The target is the virus ReqiPepy6 Gp37-like protein from Bacillales, or possibly one domain of it: MNSFKRESNIIMGRASLSSYYFDYEFDVEYTDEPKKNHAEVTFYNLSSDRINRISRGDPLIINAGYENDVGSCFVGVVYEADTTKEGVDRETTVKAVDGTDQRDKLRVNKTYKEGTRASQIITDLCNIVGLSVGALNLPNDVQYRQGKHEAGTILYRLRLLAEDCGAKFNINKGLAYFRPPGEGDEVRFIFSPERGLVGSPEPFVEEDEDGNEIKGYNVKALLNHRVQADSIIEIKSKNVNGSFRVRKANHSGQTDGDEWYTEMEVVE

The starting binder is a 115-residue nanobody: QVQLVESGGGLVQAGGSLRLSCAASGFTVDTKLMYWYRQAPGKEREWVAAIAKYDDRTEYADSVKGRFTISRDNAKNTVYLQMNSLKPEDTAVYYCYVYAGGYYWGQGTQVTVSA

Here is the predicted structure of the unmutated complex.
Amino acid sequence: MNSFKRESNIIMGRASLSSYYFDYEFDVEYTDEPKKNHAEVTFYNLSSDRINRISRGDPLIINAGYENDVGSCFVGVVYEADTTKEGVDRETTVKAVDGTDQRDKLRVNKTYKEGTRASQIITDLCNIVGLSVGALNLPNDVQYRQGKHEAGTILYRLRLLAEDCGAKFNINKGLAYFRPPGEGDEVRFIFSPERGLVGSPEPFVEEDEDGNEIKGYNVKALLNHRVQADSIIEIKSKNVNGSFRVRKANHSGQTDGDEWYTEMEVVE
Amino acid sequence: QVQLVESGGGLVQAGGSLRLSCAASGFTVDTKLMYWYRQAPGKEREWVAAIAKYDDRTEYADSVKGRFTISRDNAKNTVYLQMNSLKPEDTAVYYCYVYAGGYYWGQGTQVTVSA
């Protein structure tokens, strides 16, 4: 049986800042859309020496959970750090993205010769944008017999290439994933009232671009570092049972306070 | 309301010892990270020691490691700083500090270490 004692540390540059000795809070947002995921950490009374060592491009890793069950909620790089002062007190907010802070604006204007496969183009564009590939599982690795011209924002072009192949593109923890829609990484954890589920999942219904009905749930759980976009989770509760795909997730925590949750939008 | 009241400061010869106390009210000291800071004349306030909220894990600034010990007495709702082998460089106003939805400091207690 795992302890319910909350535990966290922030890796920032070369430093490790433990929740046992530092007061901070964090917010991490994941989406299954092909854009950067964002994190923010707010430190309360971080020393001048530590503030001065924060540099754009430094690694930022948010580890959180419970004693004996701590893992990464976010892996990325710092793009902004701001400190405000009032008297002797300081509040330092550090913002990070998975990947480089310029990645979403990188553009391409490149022609691939006839016969090039989508997988080859995807690999090249990922290299140009500085993304490593976590999974490349294309249902149909299209061959462009007349070649392919790729112009525009690289992340947008990657999304369209994935769609050509019957796949979906997203970024998690600085890695690119290309997988069939609805496929994801199984979380080896069952959410139930006894195992971190908070309250009851709240149903929602929306329409997709084609007018098809999408059914899902808003789910709140005790902070669980395993969850990210495209996680496949299992819920066992009074009103909701089954496996669901996470399309949006948020991890939030306060070393001093009540916040220690993972909130998810999940779909059938 | 959160309040912190330090005591135990004074004048001491180099190599001597002092024990500082921080009496807390408005919260229980085992539920929060508790800190000692110090501020020498003309310098910024600097961290000295911390004690974790769930157990008695402690951490110290390099300049005081092996000489200072932070501890707490949950029954008295009090945090202590035992300072041994004091040096003139330890001369400062010592502050107890907690973050509890906001920043809370005591009034400070003066420690003066003479050569």

The site centers on target residues Y20, Y21, F22 and D23, with K5, Y44, N45, the V88 to E91 stretch and D256 nearby. All three binder CDRs and several framework residues contact the target. Numbering is sequential along each chain rather than by an antibody scheme. All structures and binding outcomes here are computed, not measured. Each candidate is compared with the working design, initially the starting nanobody.

The first candidate, Y35->R with Y54->Q and T58->Y, is predicted to be severely damaging. Binder Y35 in CDR1 had packed on target Y21 and hydrogen bonded to its backbone and to D23. In CDR2, Y54 had grazed target K5, and the T58 backbone had bonded to target Y21. The candidate cannot be placed reliably on the target, so its contacts offer no explanation.

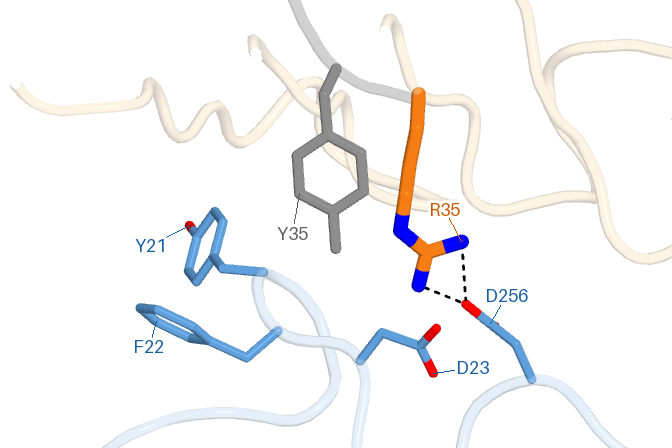
Y35->R near target Y21, F22, D23 and D256, with the old side chain gray, the new one orange and target residues blue. In every panel, a dashed line is a polar contact in that particular model; some don't hold up in repeat predictions, and the text doesn't count them.

Two CDR3 substitutions, Y99->P and Y103->W, are predicted to be tolerated. Proline retains contact with target D23 but gives up Y44 and D256. The larger tryptophan keeps target Y44 and D89 and reaches E86 and E91, while losing N45 and a hydrogen bond to the R90 backbone. Gains and losses may cancel, and the working design stands.

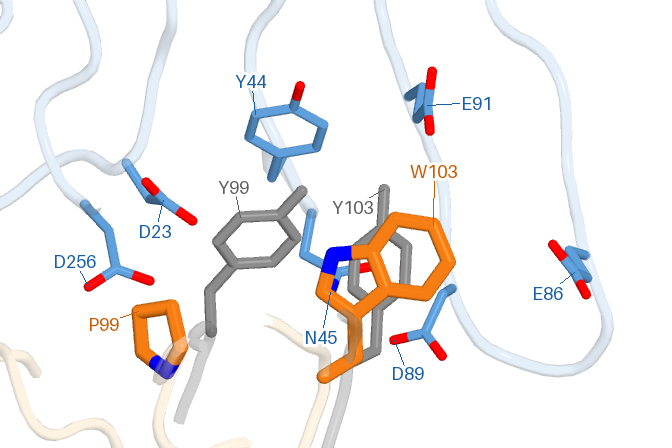
Y103->W and Y99->P with target D23, Y44, N45, E86, D89, E91 and D256.

A52->G, in CDR2, is computed to be unfavorable. The alanine methyl group rests on target Y20, which glycine hardly reaches. Losing this small nonpolar contact, perhaps along with some backbone rigidity, is the likely cost.

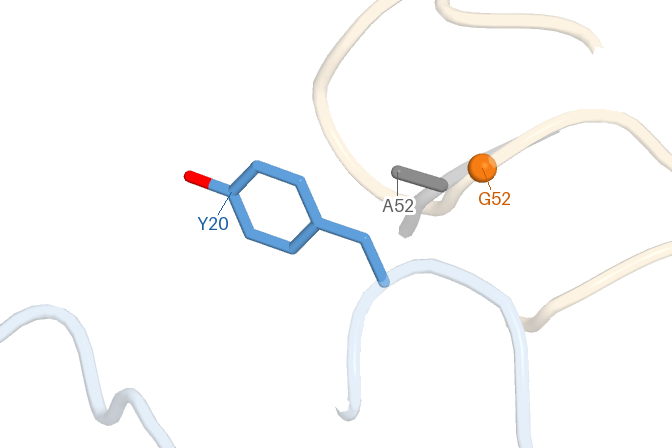
A52->G beside target Y20.

Combining T31->D, Y99->P and G102->K is predicted to be damaging. Binder positions 31 and 102 make no stable target contact before or after. Proline again lacks the contacts with target Y44 and D256, this time without a tryptophan at 103, and binder Y35 loses its bond to target D23. The three effects cannot be separated.

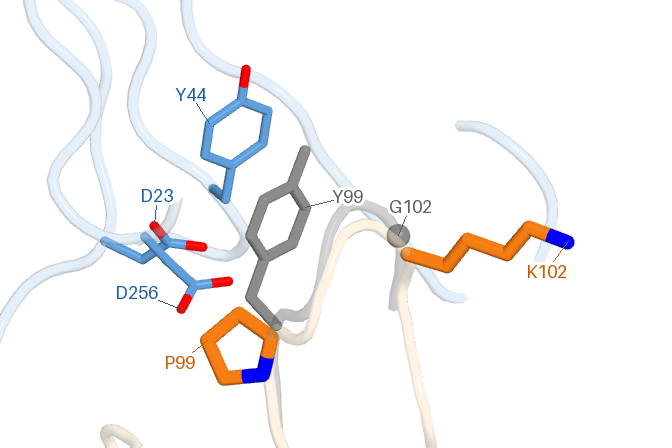
Y99->P and G102->K with target D23, Y44 and D256.

Y35->R paired with E59->L is computed to be favorable and becomes the working design. Arginine keeps the hydrogen bond to the target Y21 backbone and adds one to N45, but loses the Y21 packing and the D23 bond. In CDR2, leucine lies against target Y21 as glutamate did, and a nonpolar side chain plausibly suits that ring better.

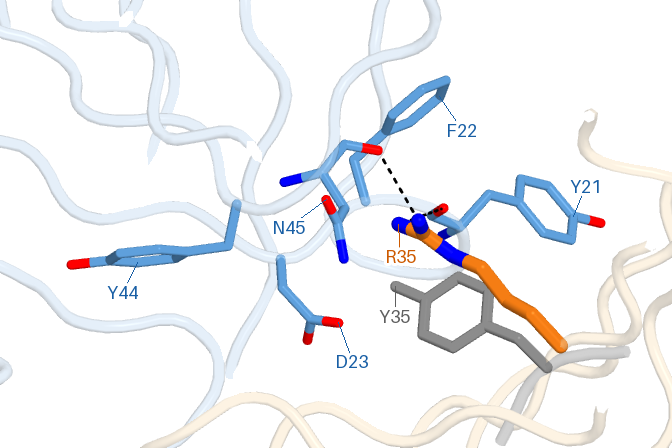
Y35->R with target Y21, F22, D23, Y44 and N45.

The combination of L33->F, Y97->L and Y103->M is computed to be strongly unfavorable. In CDR1, L33 had packed on target Y21 and F22, while the two CDR3 tyrosines had packed around target N45 and bonded to it and to the R90 backbone. Neither leucine nor methionine offers a hydroxyl, but no dependable binding geometry emerges to show which substitution matters.

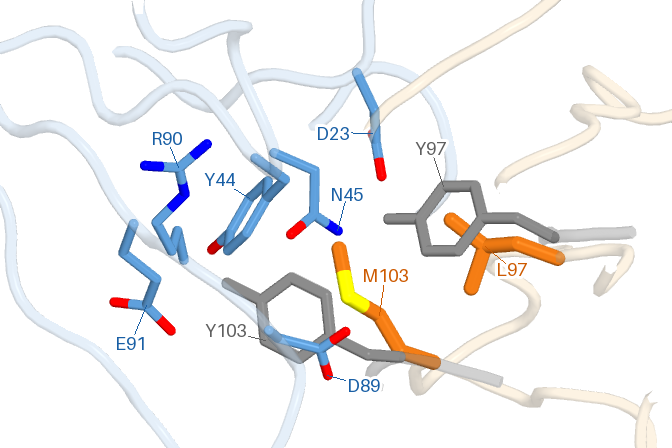
Y103->M and Y97->L with target D23, Y44, N45, D89, R90 and E91.

Y99->H alone is predicted to be advantageous and is carried forward. The smaller ring preserves packing on target D23, Y44 and D256 and adds a hydrogen bond to D256, a reasonable source of the gain. Binder K32 exchanges its salt bridge and packing with target D256 for a bond to that residue's backbone.

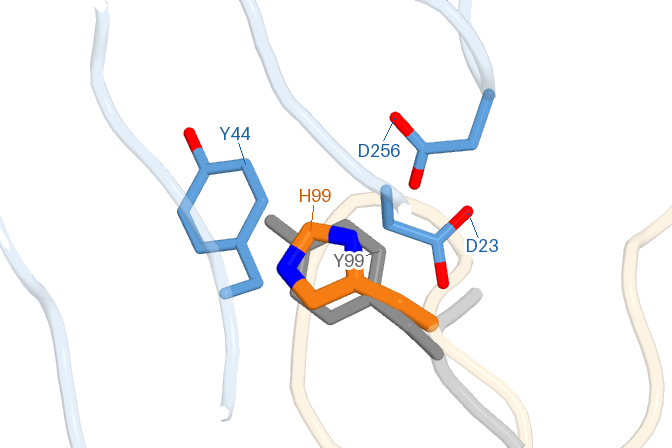
Y99->H among target D23, Y44 and D256.

The reversion R35->Y is predicted to be severely damaging. Both residues bond to the target Y21 backbone, and tyrosine also regains target D23. Binder K53 comes close to the like-charged target R6, but the contacts do not readily explain so large a loss.

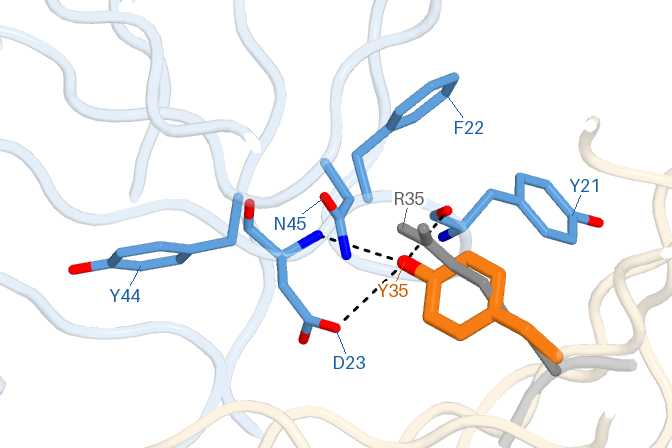
R35->Y with target Y21, F22, D23, Y44 and N45.

Another reversion, L59->E, is computed to be unfavorable. Either side chain packs on target Y21, and binder K53 again approaches target R6. This isolated substitution supports a preference for leucine, probably because a carboxylate is costly to shield from water against an aromatic ring.

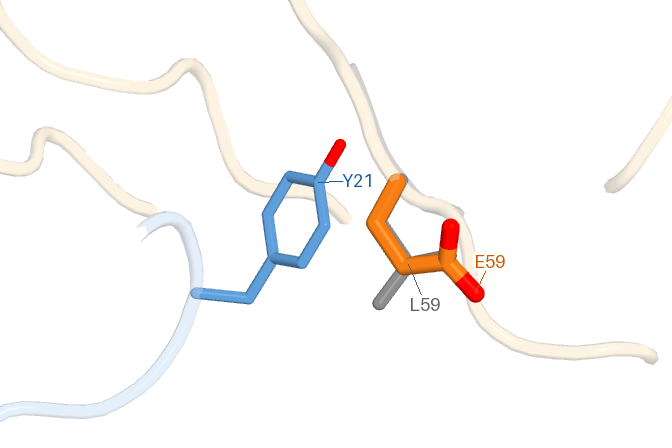
L59->E against target Y21.

On its own, L33->F is computed to be strongly unfavorable. Phenylalanine keeps target Y21 and F22 but loses D23, while binder A52 gains contact with target Y21, and binder K53 and Y54 with target Y20. This rearrangement suggests that the ring is too bulky for the space.

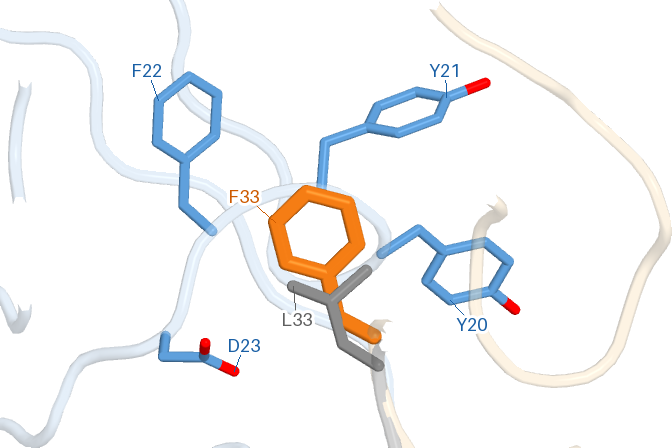
L33->F with target Y20, Y21, F22 and D23.

Together, K32->Y, R35->Y and A100->K are predicted to be severely damaging. Y32 packs on target D256 in place of lysine's backbone bond, and position 100 only brushes D256 as either residue. Binder Y35 bonds to and packs on target D23. Since R35->Y alone gave a large predicted loss, the other substitutions need not be responsible.

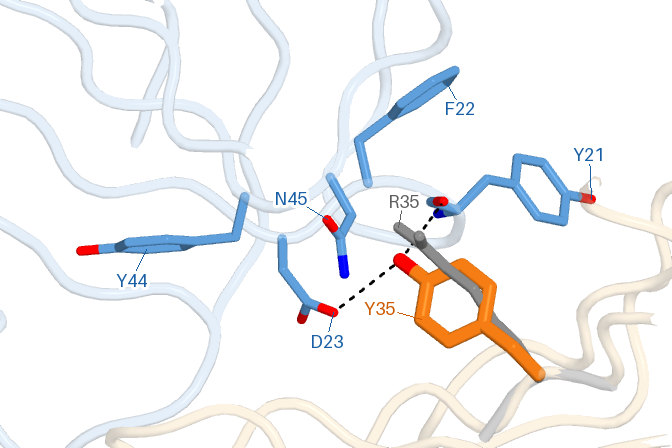
R35->Y beside target Y21, F22, D23, Y44 and N45.

A candidate carrying R35->Y, A52->S and H99->Y is predicted to be tolerated, leaving the working design unchanged. Binder Y35 bonds to target D23, and serine maintains the packing on target Y20. Y99 lacks histidine's bond to target D256, but binder K32 recovers its salt bridge there. The effect of tyrosine at 35 thus appears to depend on the surrounding residues.

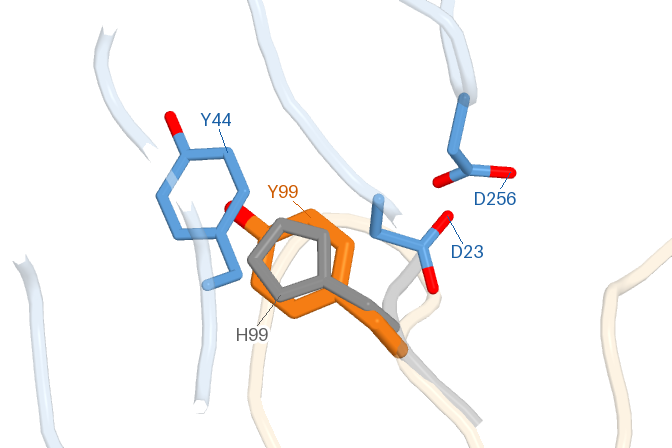
H99->Y with target D23, Y44 and D256.

R35->Y with Y54->F is computed to be unfavorable. Here binder Y35 bonds only to the target Y21 backbone, missing D23. Binder Y54 packs on target K5 in the working design, whereas phenylalanine makes only a glancing contact. Either change may contribute.

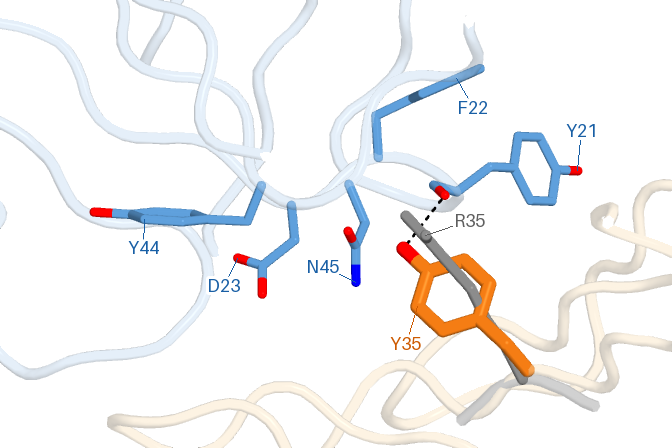
R35->Y near target Y21, F22, D23, Y44 and N45.

The set L33->I, R35->Y and Y54->N is predicted to be advantageous, and all three enter the working design. Isoleucine trades target D23 for Y20, so that it packs on all of Y20, Y21 and F22, a good chemical match for a branched hydrocarbon. Binder Y35 bonds to both the target Y21 backbone and D23. N54 scarcely meets target K5, while neighboring binder D55 gains packing on target Y20. Fuller coverage of the aromatic patch may explain the gain, although no one substitution can be credited.

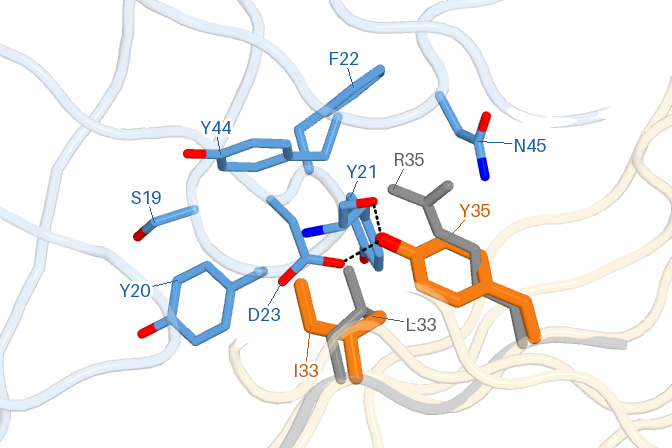
L33->I and R35->Y with target S19, Y20, Y21, F22, D23, Y44 and N45.

Y103->F is predicted to be tolerated, with no gain, and is not adopted. The ring still packs on target Y44, N45 and D89, but the hydrogen bond to the R90 backbone disappears with the hydroxyl. Packing seems to matter more here than that bond.

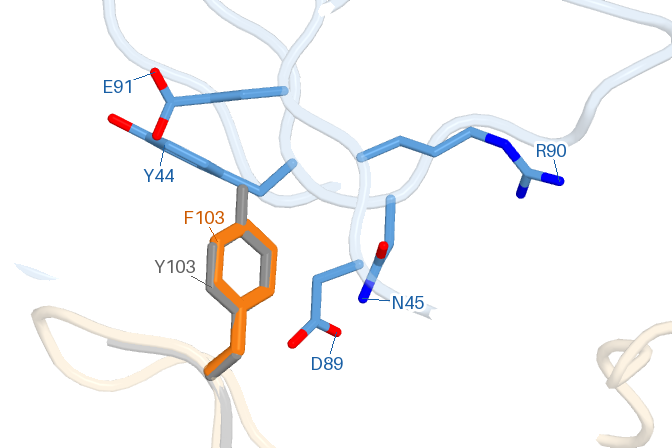
Y103->F with target Y44, N45, D89, R90 and E91.

K32->F, I33->L and A52->H are jointly computed to be unfavorable. F32 packs on target D256 instead of bonding to its backbone, and H52 stays on target Y20. Leucine leaves target Y20 and F22 for D23 and D256. Binder Y35 loses its bond to target D23, and binder H99 moves its bond from target D256 to D23. New contacts, including a salt bridge from binder K53 to target D256, apparently do not compensate.

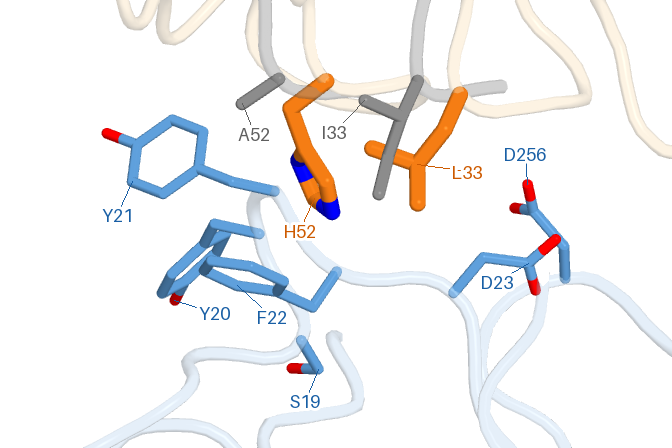
I33->L and A52->H with target S19, Y20, Y21, F22, D23 and D256.

The best design overall carries L33->I, Y54->N, E59->L and Y99->H, with position 35 back at tyrosine. Its modelled interface is confident, and it is predicted to be far more favorable than the start: QVQLVESGGGLVQAGGSLRLSCAASGFTVDTKIMYWYRQAPGKEREWVAAIAKNDDRTLYADSVKGRFTISRDNAKNTVYLQMNSLKPEDTAVYYCYVHAGGYYWGQGTQVTVSA

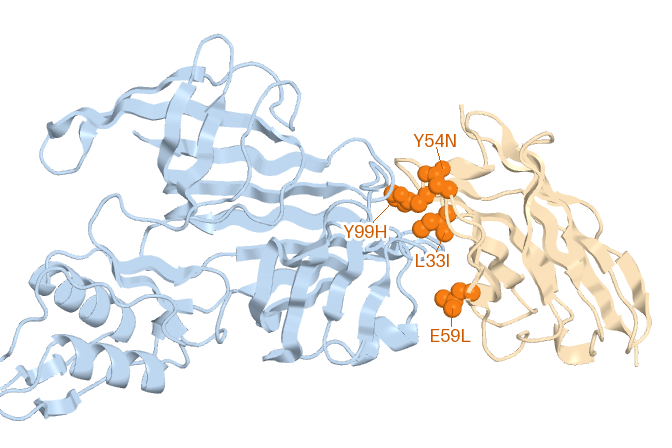
The whole final complex, with the target pale blue, the binder pale orange and side chains that differ from the start as orange spheres.

For this target, the predictions favor aliphatic side chains on the Y20, Y21 and F22 patch: isoleucine at binder position 33, a small residue such as alanine at 52, and leucine at 59. Binder position 35 consistently hydrogen bonds to the target Y21 backbone, with the choice of arginine or tyrosine depending on context; tyrosine does best alongside I33 and N54. Histidine at 99 is favored for packing among target D23, Y44 and D256 while bonding to D256, and position 103 accepts an aromatic ring with or without a hydroxyl. Binder K32 at target D256, Y97 at N45, D55 at K5, R57 at Y20 and Y21, and framework E44, R45 and W105 along V88 to R90 also support the modelled interface, though none was tested alone. The predictions argue against phenylalanine at 33, glycine at 52 and glutamate at 59.